# Side chain by side chain: a minibinder for YjbI

The target is the group 2 truncated hemoglobin YjbI from Pseudomonadota.

Target sequence: MSQKTPYELMGKEEGIRAFAAAFYDAMDELPEAEHVRKMHAQSLTDIKEKLFEYLNGWFGGPHLYQEKYGSICLTDPHKPYKISESARDEWLLCWDKALDTVGASDELRTMLKDPIFRMADFMVNDREDTKAS

Starting binder sequence: SNEAERERKEIKRLYRLGKALLDKLTRRVERLRPVAPADLVEGTLAFLKRLRAEVERVRFDLAGLRDSVRKLKGIEIYLTEYKKLNYPNQ

Co-folded model of the target and the binder:
Amino acid sequence: MSQKTPYELMGKEEGIRAFAAAFYDAMDELPEAEHVRKMHAQSLTDIKEKLFEYLNGWFGGPHLYQEKYGSICLTDPHKPYKISESARDEWLLCWDKALDTVGASDELRTMLKDPIFRMADFMVNDREDTKAS
Amino acid sequence: SNEAERERKEIKRLYRLGKALLDKLTRRVERLRPVAPADLVEGTLAFLKRLRAEVERVRFDLAGLRDSVRKLKGIEIYLTEYKKLNYPNQ
């Protein structure tokens, strides 16, 4: 039997929009996320909308980001930032805080745990173990 | 020199890798066609077609090939996790 999608479990479009807003509100608020926050523009309005559009499709709803931008890829060749394992962990901290804020079920948290780590970890390009001479 | 030779070898390696990723991902998207929304399938295939043209355009450009391969690896992760989250029985 198929499980409910993350789209359904998070409350469809309305719930995912609230989650995306909560994610970036956490990034604004949490001192522990200062490094990753500095990688973003002063206003988070545009990135909140982009995250919502992306997650809506990835979670099993309408593919708004792909419809708008013609791509499912989040890597951006114009952002030559050093993204460390620490920045990944700060990003994931904001993710976990947002799940708390929207009251995500244990089922939803379990479904998303490994997939979101793999996506966030893929963005890392400045690993501690590759810095050993 | 050895540095120029290493760069030429890496360019060839990345070009071949990019072409292999394009073929693999096209097959993965086609395997999702029976269950995934048609616009996701067709939109992703169109994007892969554009990336294939880009790989050819940058085939001697180390930075361009690195960028293209990274995009393709990102698509691979997306599709892999998308399938697990939404179509675990497929």
């Amino acid at each position: 039997m198929s499980q409910k999608t993350p789209y359904e479990l998070m409350g469809k479009e309305e719930g995912i929009r609230a989650f995306a807003a909560a994610f970036y509100d956490a990034m604004d608020e949490l001192p522990e996320a200062e490094h990753v926050r500095k990688m973003h523009a002063q206003s988070l309005t545009d990135i909140k909308e982009k995250l919502f559009e992306y997650l809506n499709g990835w979670f099993g709803g309408p593919h708004l980001y792909q419809e708008k931008y013609g791509s499912i890829c989040l890597t951006d060749p114009h952002k030559p930032y050093k993204i460390s394992e620490s920045a990944r962990d700060e990003w994931l901290l904001c993710w976990d805080k947002a799940l708390d804020t929207v009251g995500a079920s244990d089922e939803l948290r379990t479904m998303l745990k490994d997939p979101i780590f793999r996506m966030a970890d893929f963005m890392v390009n400045d690993r501690e173990d590759t810095k050993a001479s | 020199s050895n540095e120029a030779e290493r760069e030429r070898k890496e360019i060839k390696r990345l070009y071949r890798l990019g072409k292999a990723l394009l073929d693999k991902l096209t097959r993965r998207v086609e395997r999702l066609r029976p269950v995934a929304p048609a616009d996701l399938v067709e939109g992703t295939l169109a994007f892969l077609k554009r990336l294939r043209a880009e790989v050819e355009r940058v085939r001697f450009d180390l930075a361009g090939l690195r960028d293209s391969v990274r995009k393709l690896k990102g698509i691979e992760i997306y599709l892999t996790e998308y399938k697990k989250l939404n179509y675990p029985n497929q």

Every structure here, and every verdict on whether a replacement strengthens, weakens or preserves binding, is computed rather than measured.

## The far end of helix 3

Q: Binder Leu85 rests against target Pro6, Trp58, Met111 and Pro115. Is the L85A variant predicted to be a stronger binder than the starting design, or a weaker one?

A: A weaker one, so the starting design remains the incumbent, the best so far. Ala85 only grazes target Pro6, and its methyl group is probably too small to cover this hydrophobic patch.

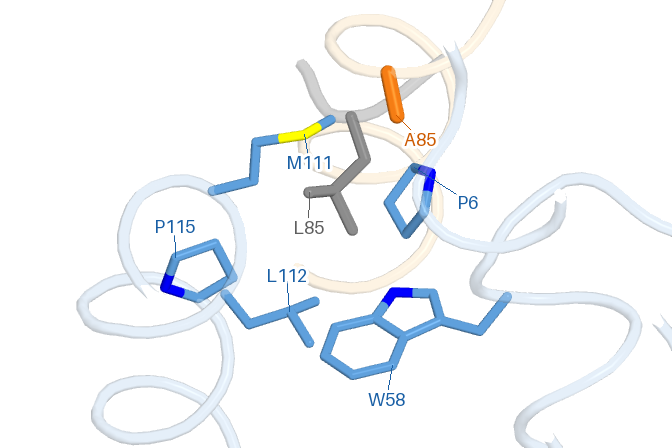
L85A, with the old side chain in gray, the new one in orange, and target Pro6, Trp58, Met111, Leu112 and Pro115 in blue. The close-ups each come from a single predicted structure, whose polar contacts are dashed; the description keeps to bonds found in a majority of the models.

Q: Binder Leu79 just brushes target Ile72. Assume L79I is introduced. Is binding predicted to drop?

A: No, it is predicted to stay level, and the incumbent stands. Ile79 sits more snugly against target Ile72, but exchanging similar hydrophobic side chains seems to matter little here.

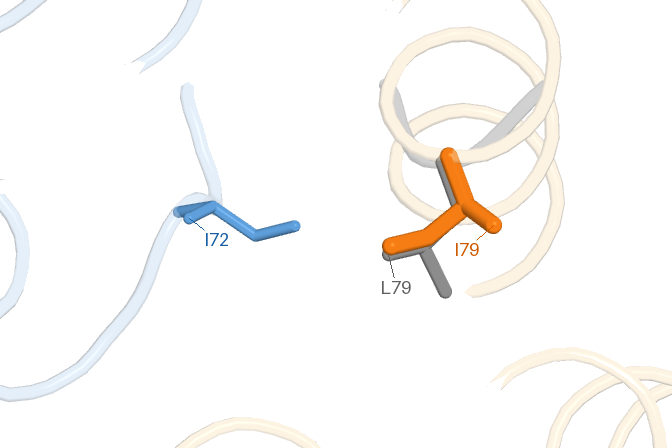
L79I beside target Ile72.

Q: Binder Lys84 holds its positive charge near that of target Arg118. Is predicted binding diminished in the K84Y variant?

A: No, it is about the same, so Lys84 stays. Tyr84 removes the like-charge pairing and leans on target Pro115. The repulsion may be mild to begin with, since a flexible lysine can turn toward water.

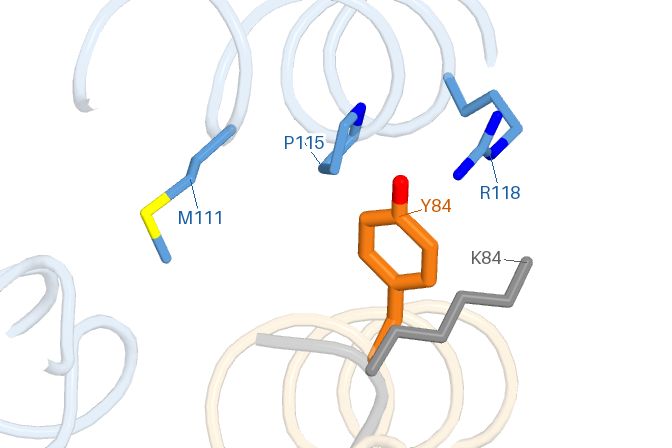
K84Y near target Met111, Pro115 and Arg118.

## Along the target from His63 to Lys79

Q: Binder Asp67, on helix 3, has no lasting contact with the target. Is D67Y predicted to bind more strongly than the incumbent, or more weakly?

A: More strongly, and it becomes the incumbent. Tyr67 lies against target Thr75, Asp76 and Lys79, hydrogen-bonding to both the side chain and backbone of Asp76. A longer, neutral hydrogen-bond donor plausibly suits this acidic neighbor better than another carboxylate does.

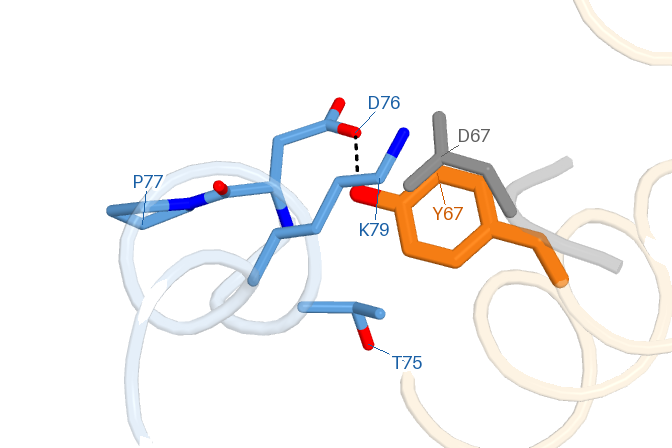
D67Y with target Thr75, Asp76, Pro77 and Lys79.

Q: Binder Ile75, also on helix 3, nestles against target Ile72 and Cys73. With I75V, is binding predicted to drop?

A: Yes, it is predicted to drop, and Ile75 is retained. Val75 scarcely reaches target Ile72 and loses Cys73, suggesting that isoleucine's extra carbon is needed to bridge the gap.

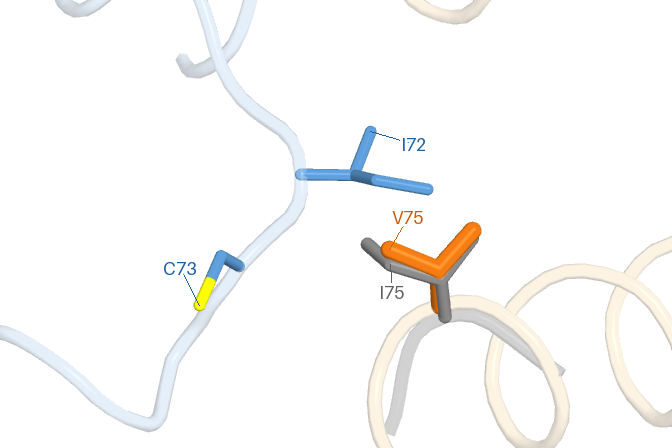
I75V beside target Ile72 and Cys73.

Q: On helix 2, binder Leu40 touches target His63. Is computed binding diminished in the L40F variant?

A: No, it is enhanced, and L40F joins the incumbent. Phe40 keeps target His63 and also reaches Gln66. Its broad, flat ring probably covers this surface more fully than leucine can.

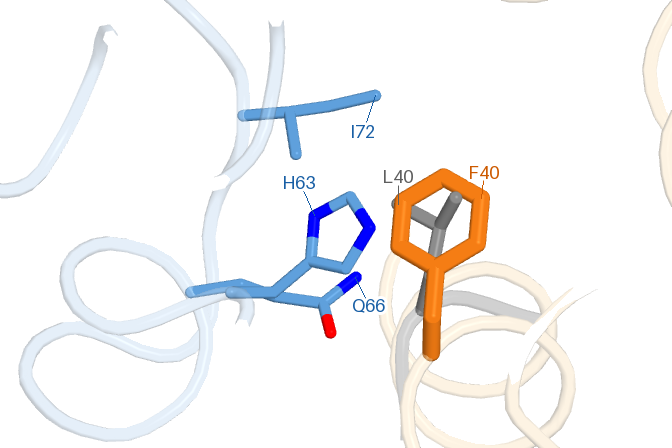
L40F with target His63, Gln66 and Ile72.

Q: Binder Phe47, further along helix 2, lies over the target loop at Ser71, Ile72 and Cys73. Which better describes the modelled F47Y variant: stronger than the incumbent, or weaker?

A: Neither; it is predicted to bind about equally, and is set aside. Tyr47 still meets target Ser71 and Cys73 but loses Ile72. The added hydroxyl finds no hydrogen bond to the target, which may be why it brings no gain.

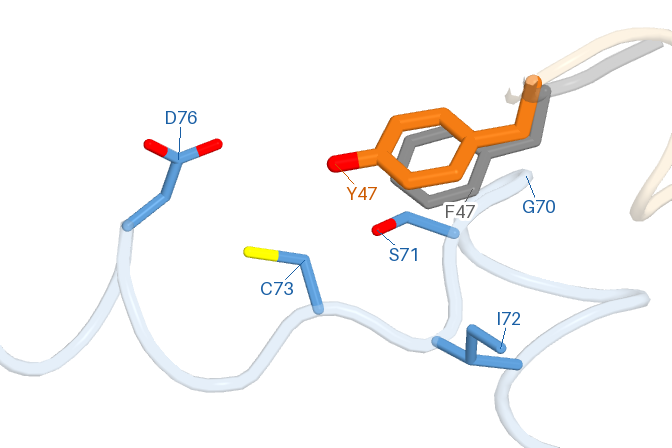
F47Y alongside target Ser71, Ile72 and Cys73.

## Around target Trp58 and Met119

Q: Binder Lys71 touches target Cys73 and Thr75 and forms a salt bridge with Asp76. Binder Tyr78 sits among target Tyr54, Trp58, Ile72 and Met119. Assume K71F+Y78M is introduced. Is binding predicted to drop?

A: Yes, it is predicted to drop sharply, and neither replacement is kept. Phe71 retains only target Cys73, Met78 loses target Ile72, and the binder shifts, giving up some helix 2 contacts. The missing salt bridge, the missing ring at binder position 78, or both could be responsible.

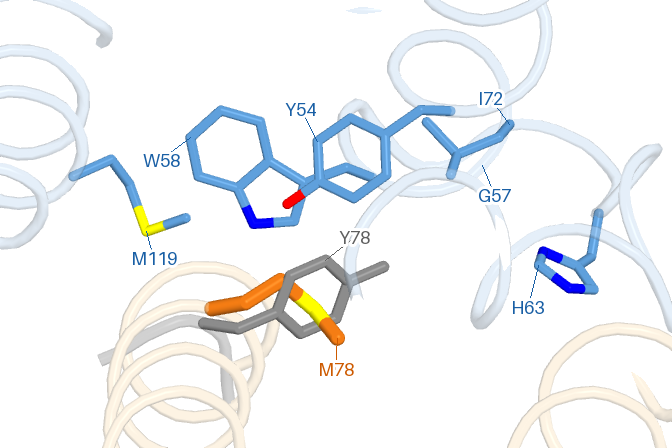
Y78M among target Tyr54, Trp58, Ile72 and Met119.

Q: Binder Asp39, on helix 2, lies near the similarly charged target Glu67. Binder Glu81, on helix 3, touches target Trp58 and Pro115 and forms a salt bridge with Arg118. Is predicted binding diminished in D39N+E81N?

A: No, it is roughly unchanged, and the incumbent stays. Asn39 hydrogen-bonds to target Glu67, while Asn81 keeps target Trp58 and Pro115 but loses the salt bridge. A gain and a loss may cancel, or both may be minor.

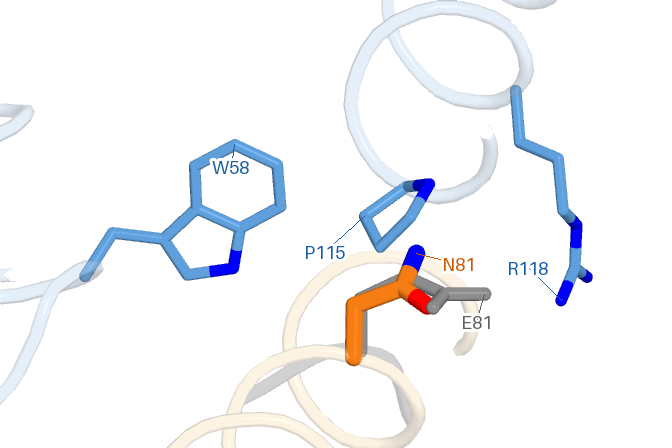
E81N near target Trp58, Pro115 and Arg118.

Q: Binder Gly74, in the middle of helix 3, makes only glancing contact with target Phe122. Is G74L expected to be a stronger binder than the incumbent, or a weaker one?

A: Neither; predicted binding is equivalent, and Gly74 remains. Leu74 reaches target Cys73, Met119, Phe122 and Met123. However, binder Tyr67 loses hydrogen bonds to target Thr75 and Asp76, which may offset the added contact.

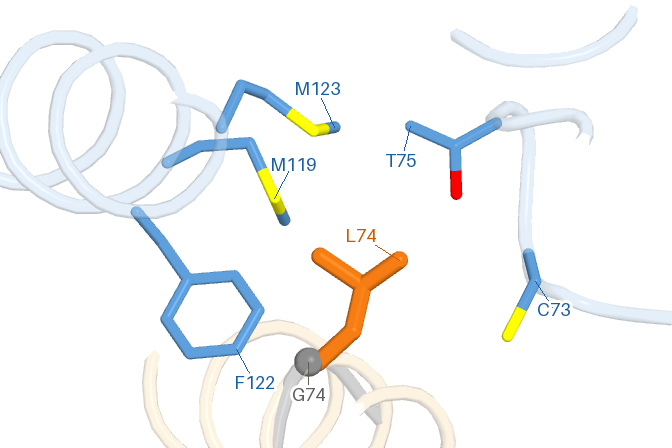
G74L among target Cys73, Met119, Phe122 and Met123.

Q: Suppose the same binder glycine, next to target Phe122, is replaced through G74Y. Is binding predicted to drop?

A: No, it is predicted to hold level, so the incumbent is unchanged. Tyr74 hydrogen-bonds to target Tyr54 and meets Cys73, Leu74, Thr75, Met119, Phe122 and Met123. Binder Phe47, Arg70 and Lys71 give up contacts, so filling this space may again come at the expense of neighbors.

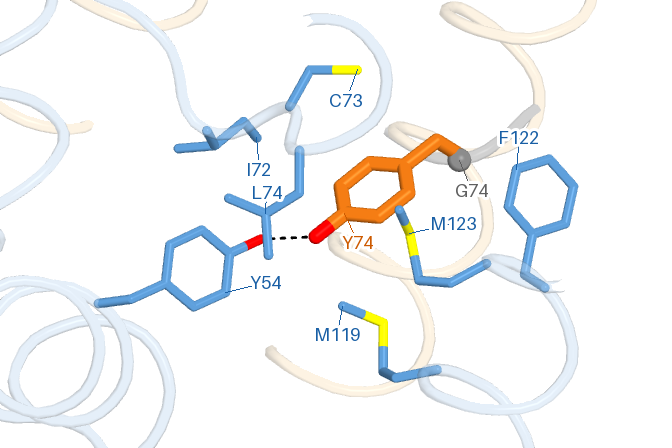
G74Y with target Tyr54, Cys73, Leu74, Met119, Phe122 and Met123.

Q: Binder Tyr78 presses against target Tyr54, Trp58, Ile72 and Met119, and its backbone hydrogen-bonds to Trp58. Is modelled binding diminished in Y78F?

A: No, it is about the same, and Tyr78 stays. Phe78 keeps the same neighbors, though the backbone hydrogen bond disappears. The hydroxyl appears dispensable in this design.

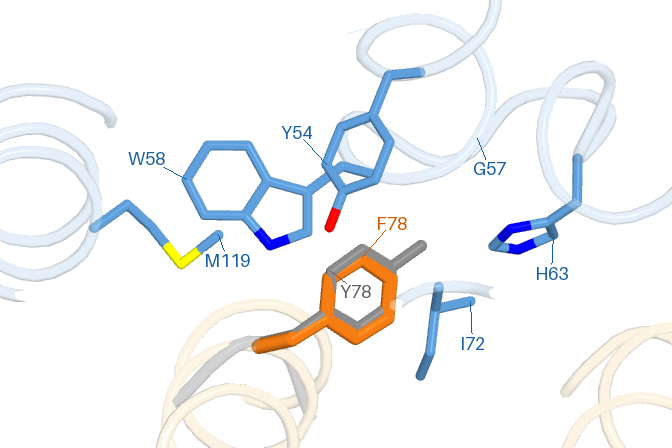
Y78F among target Tyr54, Trp58, Ile72 and Met119.

## The target's Ser71 loop and Pro6 patch

Q: Binder Phe47 covers target Ser71, Ile72 and Cys73, while binder Leu85 now touches target Pro6, Met111, Leu112 and Pro115. Is F47E+L85W predicted to be stronger than the incumbent, or weaker?

A: Stronger, and both replacements are carried forward. Glu47 hydrogen-bonds to target Ser71 and the backbone of Ile72. Trp85 adds target Trp58 and Phe59, plus a hydrogen bond to the Met111 backbone. Polar pairing with the loop and fuller coverage of the hydrophobic patch are both plausible causes, and this trial cannot separate them.

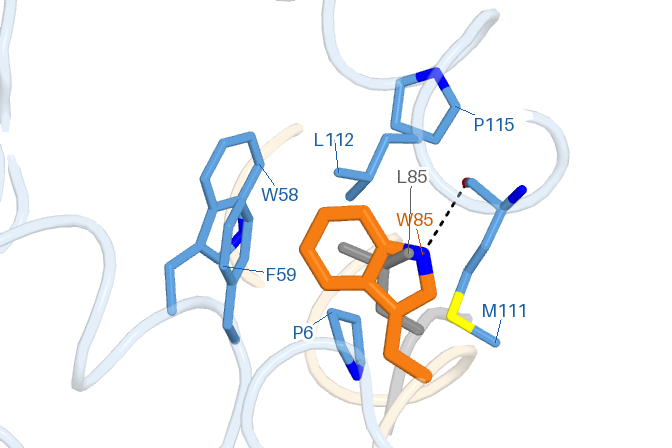
L85W with target Pro6, Trp58, Phe59, Met111, Leu112 and Pro115.

Q: Binder Glu47 hydrogen-bonds to target Ser71 and Ile72, and binder Asn86 skims target Thr5, Pro6, Trp58, Phe59 and Gly60. Assume E47D+N86E is introduced. Is binding predicted to drop?

A: Yes, the predicted drop is large, and the pair is discarded. Asp47 keeps target Ser71 but loses the Ile72 backbone. Glu86 rests on target Gly60, and binder Trp85 loses its hydrogen bond to target Met111. Aspartate may be too short, or Glu86 may sit poorly near backbone carbonyls; neither can be blamed alone.

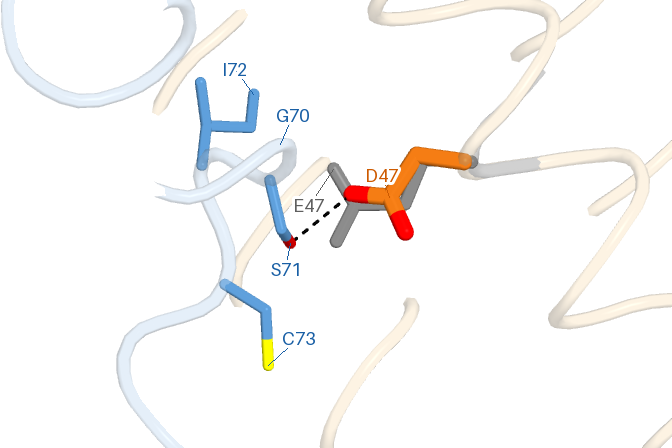
E47D beside target Gly70, Ser71, Ile72 and Cys73.

## The binding face of helix 3

Q: Binder Tyr67 touches target Thr75, Asp76 and Lys79, with hydrogen bonds to Thr75 and Asp76. Is predicted binding diminished in Y67H?

A: No, it is comparable, and Tyr67 is retained. His67 loses the backbone hydrogen bonds but still bonds to the target Asp76 side chain and touches Lys79. These shared interactions may be the ones that count.

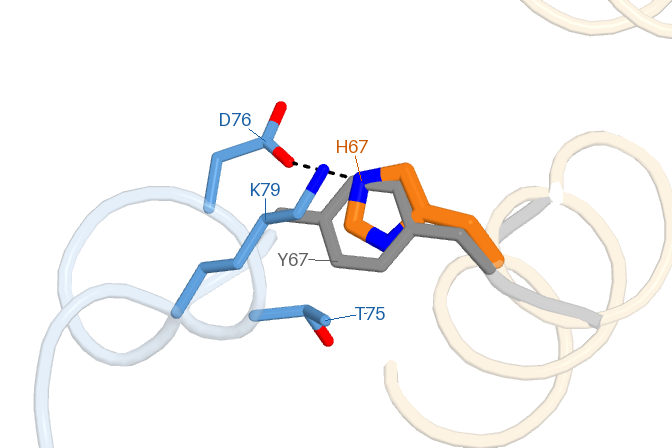
Y67H near target Thr75, Asp76 and Lys79.

Q: Binder Asn86 is only loosely in touch with target Thr5, Pro6 and Trp58 through Gly60. Is N86H computed to bind more strongly than the incumbent, or more weakly?

A: Neither; the predictions are about equal, and Asn86 stays. His86 settles against target Thr5, Phe59 and Gly60 and hydrogen-bonds to the backbone from Trp58 through Gly60. The contacts do not explain the lack of gain.

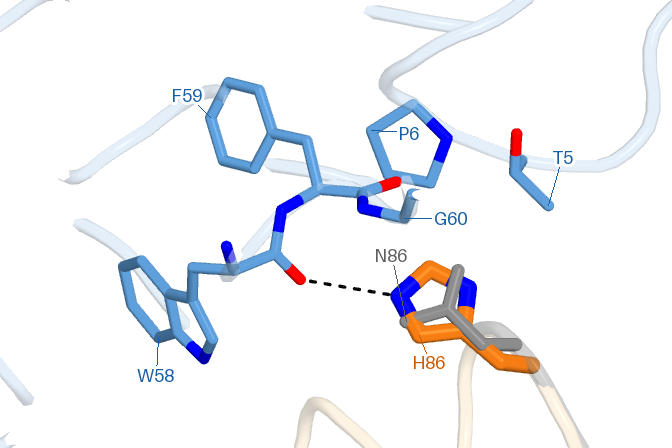
N86H with target Thr5, Pro6, Trp58, Phe59 and Gly60.

Q: Binder Gly74 lightly brushes target Met119 and Phe122. Assume G74Y is introduced again, now alongside binder Glu47 and Trp85. Is binding predicted to drop?

A: No, it is predicted to stay level, and glycine remains. Tyr74 makes the same contacts as before, including the hydrogen bond to target Tyr54. Binder Arg70 lets go of target Thr75 and Val124, again suggesting a trade.

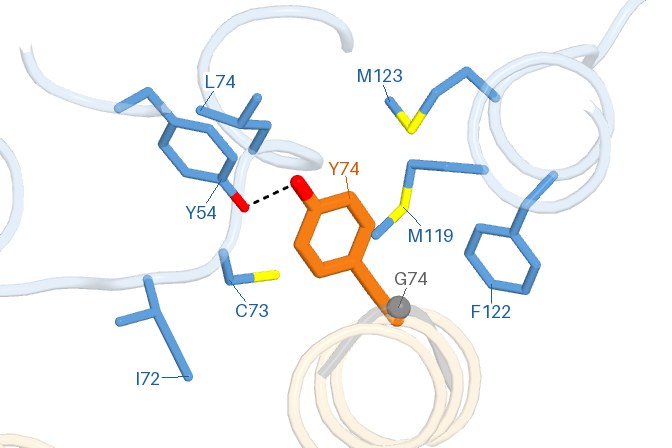
G74Y among target Tyr54, Cys73, Leu74, Met119, Phe122 and Met123.

Q: Binder Trp85 spans target Pro6, Trp58, Phe59, Met111, Leu112 and Pro115. Is expected binding diminished in W85M?

A: No, it is much the same, and the incumbent keeps Trp85. Met85 holds target Pro6, Trp58, Phe59 and Pro115 but loses Leu112 and Met111, including the hydrogen bond. Given the alanine result, a sizeable hydrophobic side chain seems to matter more than tryptophan itself.

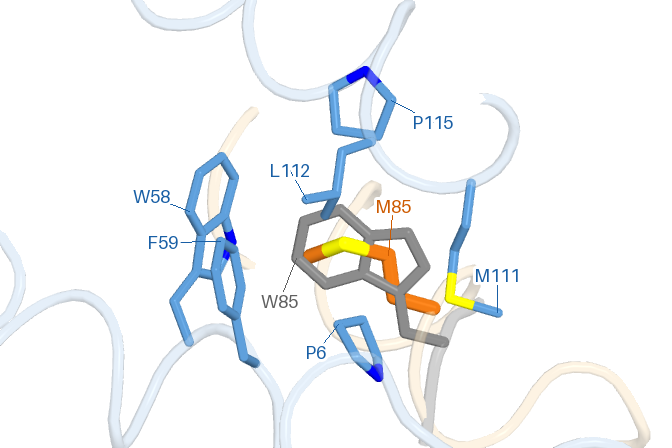
W85M with target Pro6, Trp58, Phe59, Met111, Leu112 and Pro115.

## The whole interface

The best design overall carries L40F+F47E+D67Y+L85W. It is predicted to bind far better than the start, and its interface is modelled with confidence.

Final binder sequence: SNEAERERKEIKRLYRLGKALLDKLTRRVERLRPVAPADFVEGTLAELKRLRAEVERVRFDLAGLRYSVRKLKGIEIYLTEYKKWNYPNQ

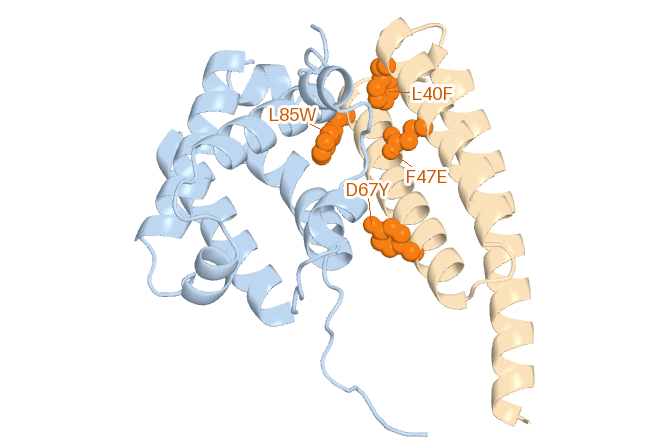
The final complex, with the target in pale blue, the binder in pale orange, and the L40F, F47E, D67Y and L85W side chains as orange spheres.

The predictions favor a hydrophobic face on binder helix 3. Position 75 does better with isoleucine than valine against target Ile72, and position 85 needs bulk, such as tryptophan or methionine, for the patch around target Pro6 and Trp58. Either tyrosine or phenylalanine serves at binder position 78.

Around that face, they favor a hydrogen-bonding ring, tyrosine or histidine, at binder position 67 opposite target Asp76, and phenylalanine at binder position 40 against target His63 and Gln66. Binder Glu47 fits the target's Ser71 loop, although its benefit is seen only together with L85W.

The predictions argue against trimming binder position 75 to valine or 85 to alanine, and strongly against the pairs K71F+Y78M and E47D+N86E. Extra contacts alone are not enough: those added at binder positions 74, 79, 84 and 86 leave predicted binding about level.